# Tuning a Minibinder Against a Molybdopterin Synthase Sulfur Carrier Subunit

The target is the molybdopterin synthase sulfur carrier subunit from an Alphaproteobacteria bacterium.

Target sequence: MSGSITLTVNLFGAFRGHENGKPLTLSLPHGATLVQARSALKAALNDHPLIDDSALADETQILPEDAVFERDTQLAILPPVCGG

Starting minibinder, the first working design: SPSEEEKEEARELFQEAYDELMEVAKGSKNKKRASKYKAMLAIMFLRFLRGKVSFESFKKFIEKFREKIKKIDDDEAFRELKADFDAQ

Co-folded model of the target and the binder:
């Protein structure tokens, strides 16, 4: 049984209304996928409609679709650019 | 590791820069360019939080970021900021 890891997600743009923009923490199994992280974000953010269209970044890149999380990680969630 | 005061100030600076980017992106025909600016901003902030980039360097990057996005569709402005980003 894998232990758990903590993802700390910094909230910006459309997401900053949650808890005054304080970072959100998610507890997930070691080896959690990006899909699992998005599901946890939906649960924590009341199914905010932009979550599936938002990018997640770590300190090196915008995470690829097949990303997995092996350790405690700081992330940022970035809503899409809304063209006028 | 940055202080709590530095983190709070950095979050405010990030949010201001982010809001400016979203506003200027409304007039841009190059959404890929806007997304690349957004990525650089986010990554630099996370590097600052991890202590990989000093608060002073983060502030200098934000100042340059806000200057360069005023010309969101200018290739040279983008290349100059990206060069600065890559040097961090």
């Amino acid at each position: 049984m894998s232990g758990s890891i903590t993802l700390t997600v910094n909230l910006f743009g459309a997401f900053r209304g949650h808890e005054n923009g304080k970072p959100l923490t998610l507890s997930l199994p070691h080896g959690a996928t990006l899909v699992q992280a998005r599901s946890a974000l939906k649960a924590a953010l009341n199914d905010h409609p932009l979550i599936d269209d938002s990018a997640l970044a770590d300190e090196t890149q915008i995470l690829p679709e097949d990303a997995v999380f092996e350790r405690d990680t700081q992330l940022a969630i970035l809503p899409p650019v809304c063209g006028g | 590791s940055p202080s709590e005061e530095e983190k709070e100030e950095a979050r405010e600076l990030f949010q201001e820069a982010y809001d400016e980017l979203m506003e200027v992106a409304k007039g841009s025909k190059n959404k890929k360019r806007a997304s690349k600016y957004k990525a650089m901003l986010a990554i630099m902030f996370l590097r600052f939080l991890r202590g990989k980039v000093s608060f002073e360097s983060f502030k200098k990057f934000i100042e340059k970021f806000r200057e360069k996005i005023k010309k969101i569709d200018d290739d040279e402005a983008f290349r100059e900021l990206k060069a600065d980003f890559d040097a961090q």

Every structure and every binding effect described here was computed, not measured.

## Lys31Leu + Ile43Tyr + Leu49Lys

With Lys31Leu + Ile43Tyr + Leu49Lys, the predicted hold of the binder on the target loosened greatly. All three positions lie on the binder's second helix. Ile43 had packed against the target's Glu59, Thr60 and Gln61, while Lys31 had only grazed Val81, and Leu49 had touched Asn10 and Gln74 lightly. The model could not place any of the new side chains reliably. Tyrosine's larger, more polar side chain may have suited the isoleucine site poorly, but the three mutations were never separated. The starting binder remained the working design.

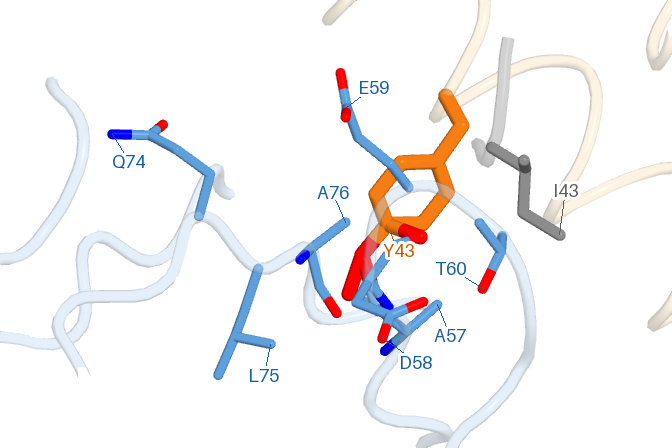
Close-up of Ile43Tyr near the target's Glu59, Thr60 and Gln74, with the old side chain in gray, the new one in orange and the target's residues in blue. Each close-up shows one of several predicted models, with close polar atoms joined by dashes; the discussion ignores those that don't recur across predictions.

## Asp19Gln + Ala42Lys + Leu46Ile

Looking at Asp19Gln + Ala42Lys + Leu46Ile, the computed binding verdict was strongly unfavorable. On helix 1, Asp19 had formed a salt bridge with the target's Arg16. On helix 2, Ala42 had packed on Leu78, and Leu46 had covered a broad patch: Ala57, Asp58, Glu59, Gln74, Leu75 and Ala76. No dependable position emerged for the replacements. Glutamine carries no charge, so it could not have kept the ionic pairing with Arg16, which may be part of the loss. The shares of the other two mutations are unknown, and the working design stayed unchanged.

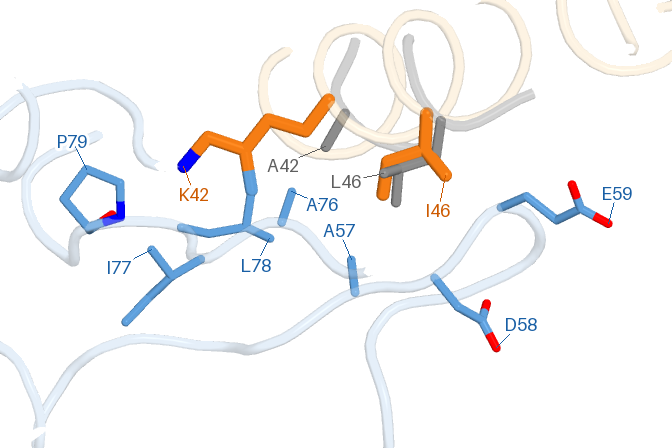
Close-up of Leu46Ile and Ala42Lys beside the target's Ala57, Glu59, Ala76 and Leu78.

## Ala34Gly + Leu46Phe

As a variant of the working design, Ala34Gly + Leu46Phe was computed to be destabilizing for binding, by a plain margin. Ala34, on helix 2, had packed on the target's Val81, and Leu46 had rested on the patch running from Ala57 to Glu59 and from Gln74 to Ala76. Neither new residue was modelled with confidence. Phenylalanine is bulkier than leucine and may have been too large for that patch, although the loss of alanine's methyl group at position 34 could also have contributed. Neither mutation was kept.

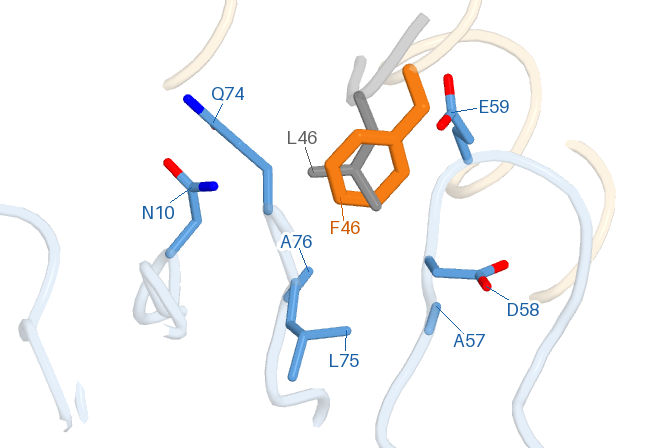
Close-up of Leu46Phe among the target's Ala57, Glu59, Gln74 and Leu75.

## Ala42Val

For Ala42Val, the predicted outcome was a plain loss of affinity. This candidate tested position 42 alone. The alanine, on helix 2, had packed on the target's Leu78; the valine had no trustworthy placement. Both side chains are hydrophobic, so polarity is an unlikely culprit. Valine's extra bulk is the simpler inference: the space beside Leu78 may be tight. Alanine stayed in the working design.

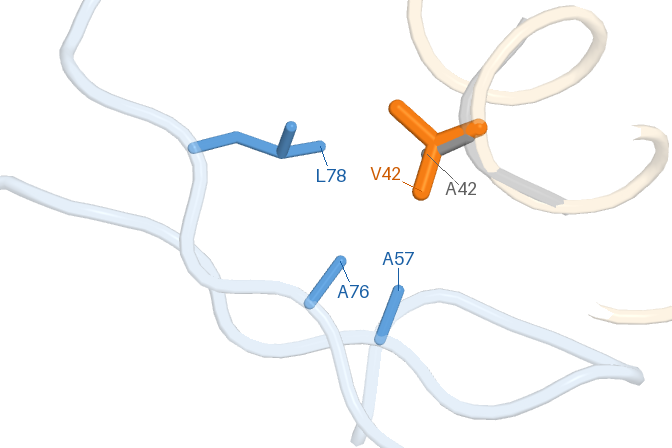
Close-up of Ala42Val beside the target's Ala57, Ala76 and Leu78.

## Ala42Ile

Ala42Ile: binding was predicted to deteriorate severely versus the working design. Again a single mutation replaced the small alanine facing the target's Leu78, this time with a side chain larger still than valine. The model gave isoleucine no reliable position, so its contacts cannot be read. The result is consistent with a limit on size at this site, since isoleucine, like valine, keeps the hydrophobic character of alanine. Position 42 remained alanine.

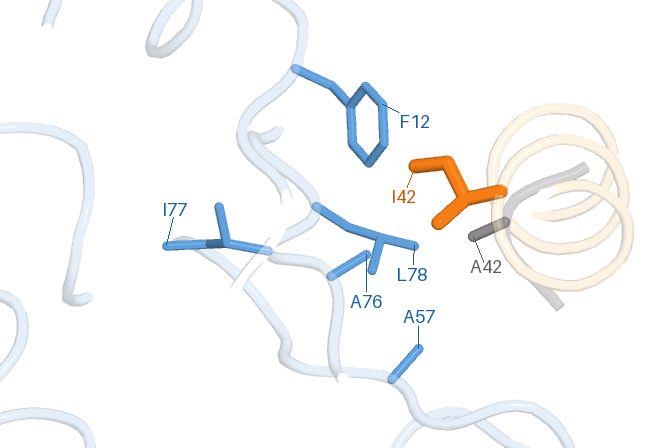
Close-up of Ala42Ile near the target's Phe12, Ala57, Ala76 and Leu78.

## Phe14Tyr + Ala42Phe

Swapped into the working design, the Phe14Tyr + Ala42Phe change was predicted to impair binding to the target severely. Phe14, on helix 1, had packed on the target's Phe12, an aromatic partner, and Ala42 had packed on Leu78. Neither replacement was positioned with confidence. The large ring at position 42 may have asked for more room than the site offers. Tyrosine differs from phenylalanine only by a polar hydroxyl, and its separate effect was not isolated. Both original residues were retained.

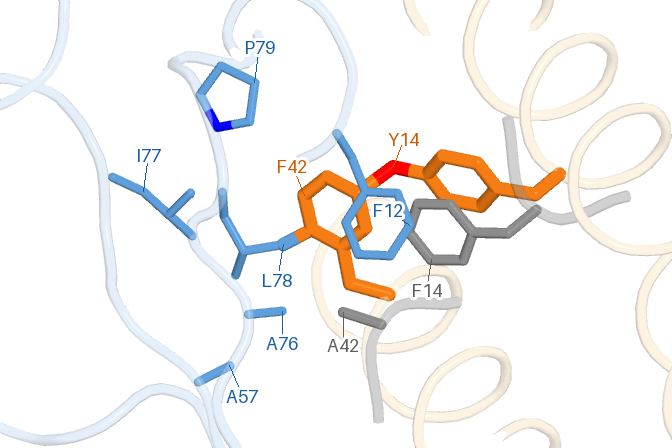
Close-up of Ala42Phe and Phe14Tyr near the target's Phe12, Ala57 and Leu78.

## Lys26Leu + Ala39Trp

With Lys26Leu + Ala39Trp, the predicted hold of the binder on the target was about the same. Lys26, on helix 1, had made only a slight contact with the target's Cys82, and Leu26 made no steady one. On helix 2, Ala39 had packed on Ile62; Trp39 reached Ala55, Leu56, Ala57, Ile62 and Leu78. Elsewhere, however, the binder's Met22 lost its packing on Val81 and Ile43 lost Thr60. The new aromatic contacts may have been offset by those losses. The pair was not carried forward.

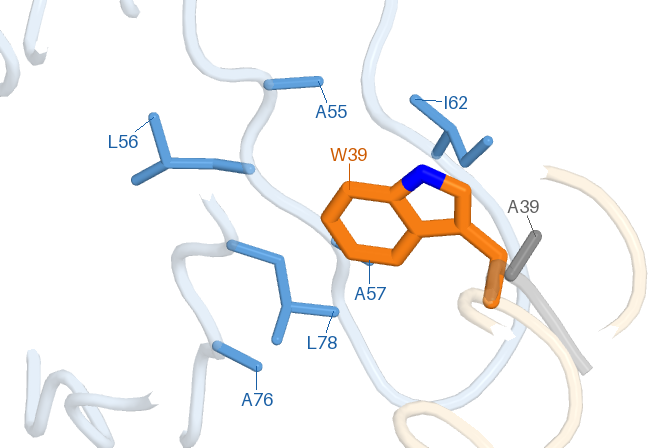
Close-up of Ala39Trp against the target's Ala55, Leu56, Ala57, Ile62 and Leu78.

## Met22Gln + Lys38Leu

Looking at Met22Gln + Lys38Leu, the computed binding verdict was favorable, by a plain margin. Met22, on helix 1, had packed on the target's Val81; Gln22 kept that packing and added a hydrogen bond to the backbone of the same residue. On helix 2, Lys38 had packed on Leu78 and hydrogen-bonded to the backbone of Pro79. Leu38 gave up that bond but packed on both Leu78 and Val81, and the binder's unchanged Leu21 also gained Val81. Leucine probably suits these hydrophobic neighbors better than a charged lysine, though the pair was tested only together. Both mutations entered the working design.

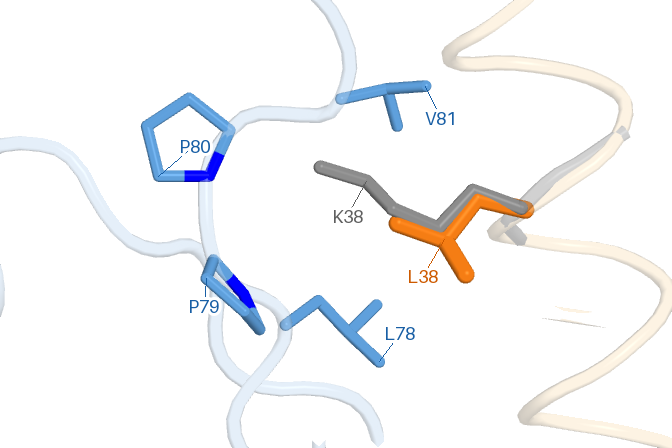
Close-up of Lys38Leu beside the target's Leu78, Pro79 and Val81.

## Leu21Val + Arg47Phe

As a variant of the updated working design, Leu21Val + Arg47Phe was computed to be strongly destabilizing for binding. Leu21, on helix 1, had packed on the target's Val81, and the shorter valine made no steady contact. Arg47, on helix 2, had hydrogen-bonded to the backbone of Glu59; Phe47 packed on Glu59 instead. The binder's Leu38 also lost Leu78, and its Lys52 lost a salt bridge with Glu59. Phenylalanine's side chain cannot form arginine's hydrogen bond, a likely handicap, but the two mutations' contributions remain tangled. Neither was adopted.

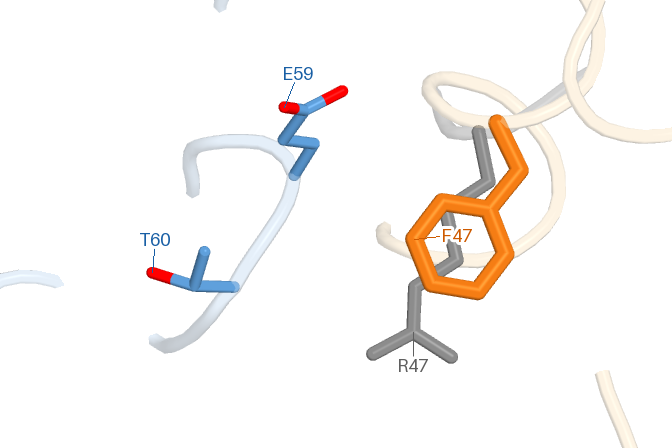
Close-up of Arg47Phe beside the target's Glu59 and Thr60.

## Ala42Arg + Leu46Phe + Arg47Phe

For Ala42Arg + Leu46Phe + Arg47Phe, the predicted outcome was a large loss of affinity. These neighbors on helix 2 had supplied packing on the target's Leu78, broad coverage from Ala57 to Glu59 and from Gln74 to Ala76, and a hydrogen bond to the backbone of Glu59, respectively. None of the three new side chains had a dependable modelled position. Arginine is both large and charged, a doubtful match for the hydrophobic Leu78. With three mutations at once, though, the blame cannot be divided. The working design was left as it was.

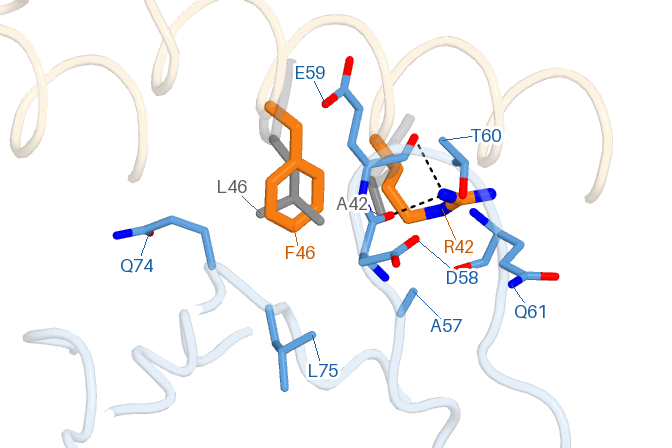
Close-up of Leu46Phe and Ala42Arg near the target's Ala57, Glu59, Gln74 and Leu75.

## Arg11Leu + Ile43Lys

Arg11Leu + Ile43Lys: binding was predicted to deteriorate plainly versus the working design. On helix 1, Arg11 had packed on the target's Pro23, whereas Leu11 packed on Phe12. On helix 2, Lys43 touched the same residues as Ile43 had: Glu59, Thr60 and Gln61. Elsewhere, the binder's Glu12 lost a salt bridge with Arg16, and Leu46 lost Ala57. The missing ionic pairing may have weakened the modelled interface, but which mutation mattered more is unresolved. Both were left out.

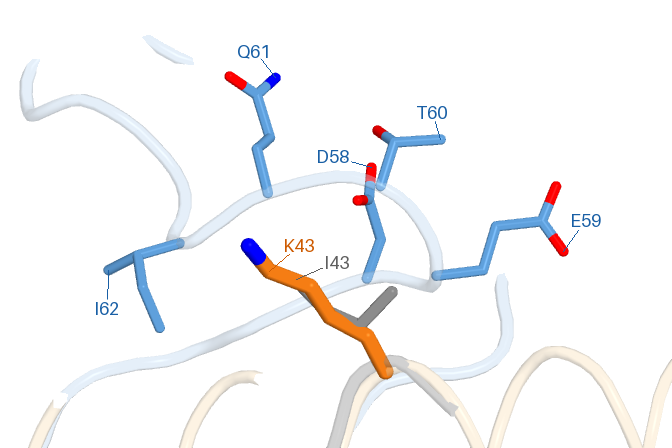
Close-up of Ile43Lys beside the target's Glu59, Thr60 and Gln61.

## Leu38Trp + Ala42Asp

Swapped into the working design, the Leu38Trp + Ala42Asp change was predicted to impair binding to the target severely. Leu38 had packed on the target's Leu78 and Val81, and Ala42 had also met Leu78, both from helix 2. The model settled on no convincing arrangement for either replacement. Aspartate brings a negative charge to a hydrophobic neighborhood, a plausible cost, while tryptophan is much bulkier than leucine. Their effects were not separated, and leucine and alanine stayed.

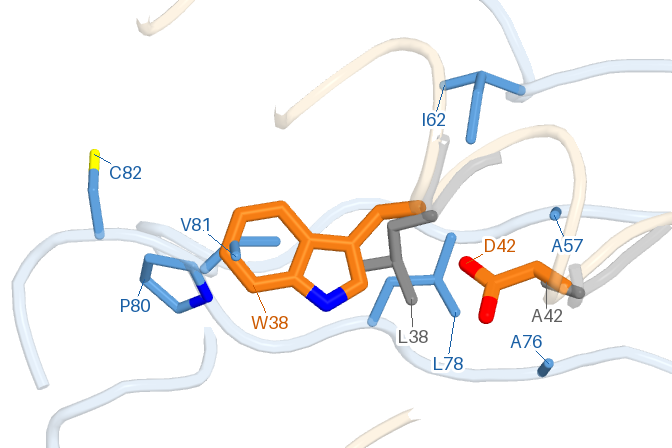
Close-up of Ala42Asp and Leu38Trp near the target's Leu78 and Val81, with the variant laid onto the earlier design's pose.

## Leu46Val + Arg50Val + Asp75Glu

With Leu46Val + Arg50Val + Asp75Glu, the predicted hold of the binder on the target tightened greatly. Val46 kept the target's Asp58, Glu59, Gln74 and Leu75 but no longer packed on Ala57 or Ala76. Val50, also on helix 2, still packed on Glu59 and added Gln74. Residue 75, on helix 4, had no steady target contact before or after. Elsewhere, the binder's Arg11 gained Phe12, while Leu21 lost Val81. These modest exchanges do not explain so large a gain, nor show which mutation drove it. All three were carried forward.

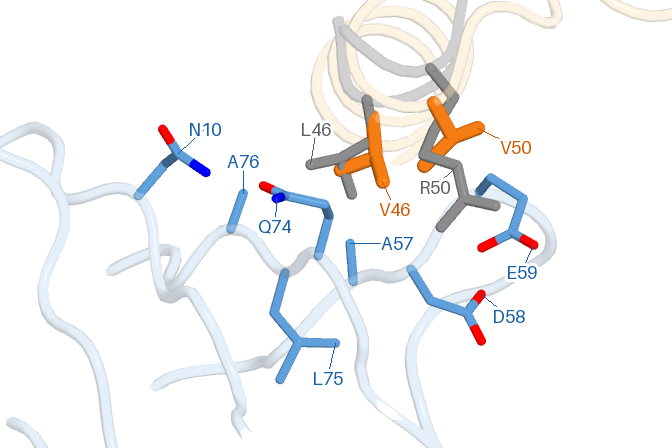
Close-up of Leu46Val and Arg50Val near the target's Asp58, Glu59, Gln74 and Leu75.

## Val46Thr

Looking at Val46Thr, the computed binding verdict was plainly unfavorable. This single mutation probed the position just changed on helix 2. Val46 had packed on the target's Asp58, Glu59, Gln74 and Leu75; Thr46 kept the first three but lost Leu75. Threonine is close to valine in size but carries a polar hydroxyl, so the likely problem is reduced hydrophobic character beside Leu75. Valine remained in the working design.

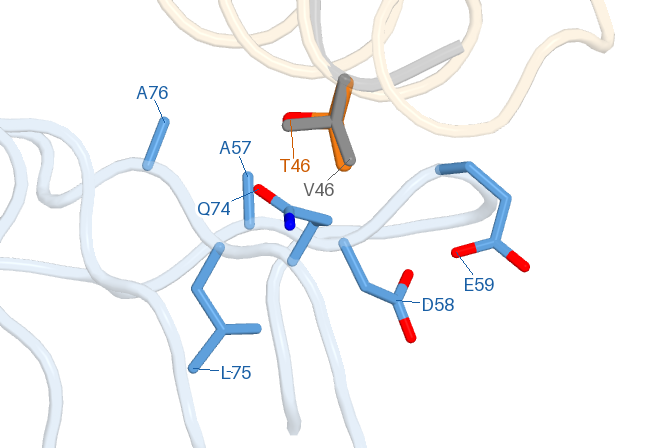
Close-up of Val46Thr beside the target's Asp58, Glu59, Gln74 and Leu75.

## Ala42Gly

As a variant of the working design, Ala42Gly was computed to be stabilizing for binding, by a plain margin. Ala42 had packed on the target's Leu78, while Gly42 only brushed Ala57, Ala76 and Leu78. Elsewhere, the binder's Tyr18, Leu21 and Ala25 all gained packing on Val81. In exchange, Gln22 lost its packing on Val81 and its hydrogen bond to the backbone of Cys82, and Lys52 lost its salt bridge with Glu59. Removing the methyl group may have relieved crowding and allowed the first helix to pack better. Glycine was carried forward.

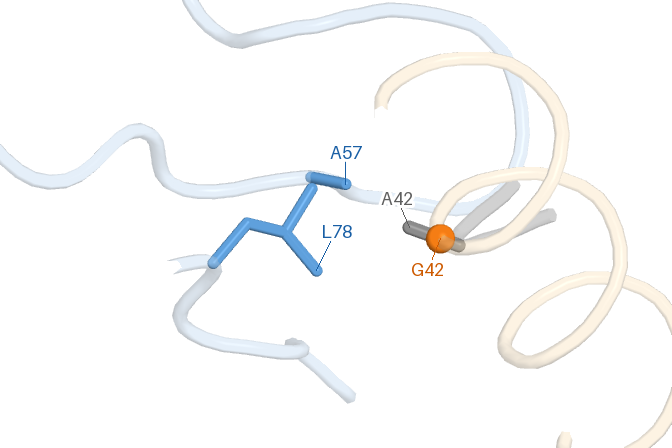
Close-up of Ala42Gly beside the target's Ala57 and Leu78.

## Lys60Asp

For Lys60Asp, the predicted outcome was essentially no change in affinity. The mutation reversed the charge at a position on helix 3, where neither lysine nor aspartate made steady contact with the target. That distance from the interface probably explains the small effect. Lysine was kept.

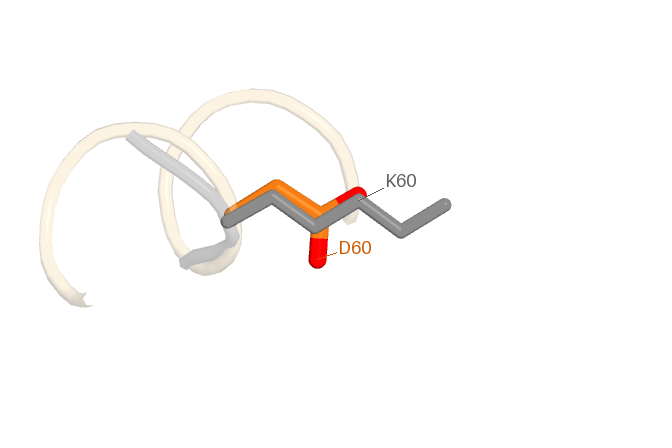
Close-up of Lys60Asp, with no target residue close enough to be drawn.

## Phe14Tyr + Ile43His + Arg50Val to IlePhe14Tyr + Ile43His + Val50Ile, the last of these acting on the valine already adopted at position 50: binding was predicted to deteriorate severely versus the working design. Phe14 had packed on the target's Phe12 and Leu78, and Tyr14 kept only Phe12. His43 retained Glu59, Thr60 and Gln61, adding Ile62 and a hydrogen bond to the backbone of Asp58. Ile50 kept Glu59 and Gln74. The binder's Gln22 regained packing on Val81 and hydrogen bonds to the backbones of Pro80 and Cys82, but Tyr18, Leu21 and Ala25 all lost Val81. The added polar contacts may not have repaid the lost hydrophobic packing. None of the three was adopted.

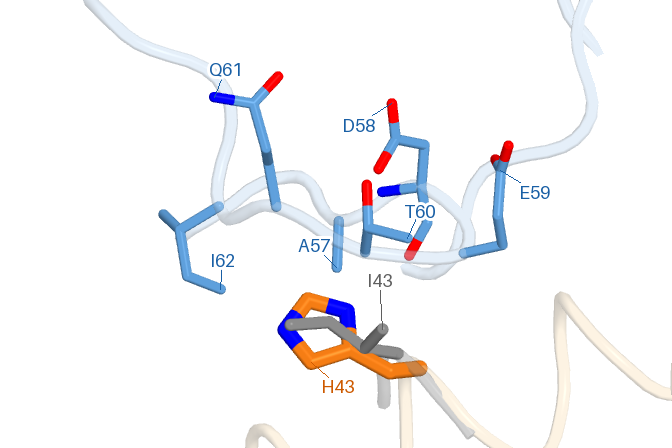
Close-up of Ile43His beside the target's Asp58, Glu59, Thr60, Gln61 and Ile62.

## The final design

The best design overall was the one completed by Ala42Gly. It carries Met22Gln, Lys38Leu, Ala42Gly, Leu46Val, Arg50Val and Asp75Glu, and it was predicted to bind far better than the starting binder.

Final sequence: SPSEEEKEEARELFQEAYDELQEVAKGSKNKKRASKYLAMLGIMFVRFLVGKVSFESFKKFIEKFREKIKKIDDEEAFRELKADFDAQ

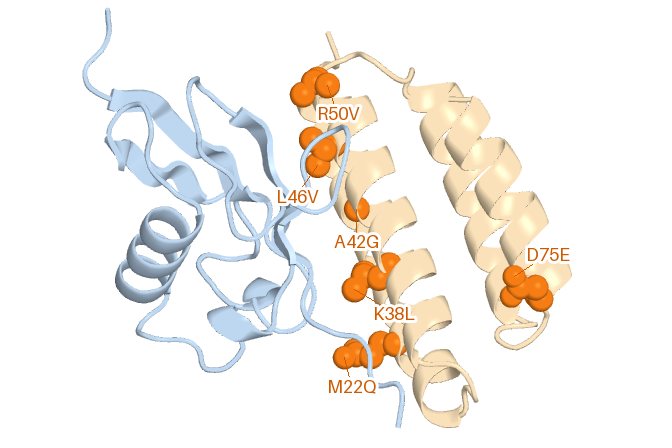
The whole final complex, with the target in pale blue, the binder in pale orange and the side chains that differ from the start as orange spheres.

## What this target wants from a binder

The predictions favor two helices that present mostly hydrophobic side chains, framed by a few polar and charged ones. On the first helix, Phe14 meets the target's Phe12 and Leu78, while Tyr18, Leu21 and Ala25 gather on Val81. Glu12 pairs with Arg16, and that charge match is worth keeping.

On the second helix, position 42 gives the clearest lesson: it should be very small. Glycine was predicted to beat alanine, while valine and isoleucine, each tested alone, fell short. Larger or charged residues also fared badly there, though always alongside other mutations. Position 46 favors a compact hydrophobic residue. Valine outperformed threonine directly, whereas the evidence against phenylalanine and isoleucine comes only from combinations.

Leucine at 38 suits Leu78 and Val81, and valine at 50 suits its place beside Glu59 and Gln74, but both arrived with companions, so their individual value is uncertain. Keeping Ile43, and Arg47 with its hydrogen bond to the backbone of Glu59, is the cautious choice, since every candidate that changed either was predicted to be worse. The main things to avoid are bulk at 42, added polarity at 46 and the loss of hydrophobic packing around Val81.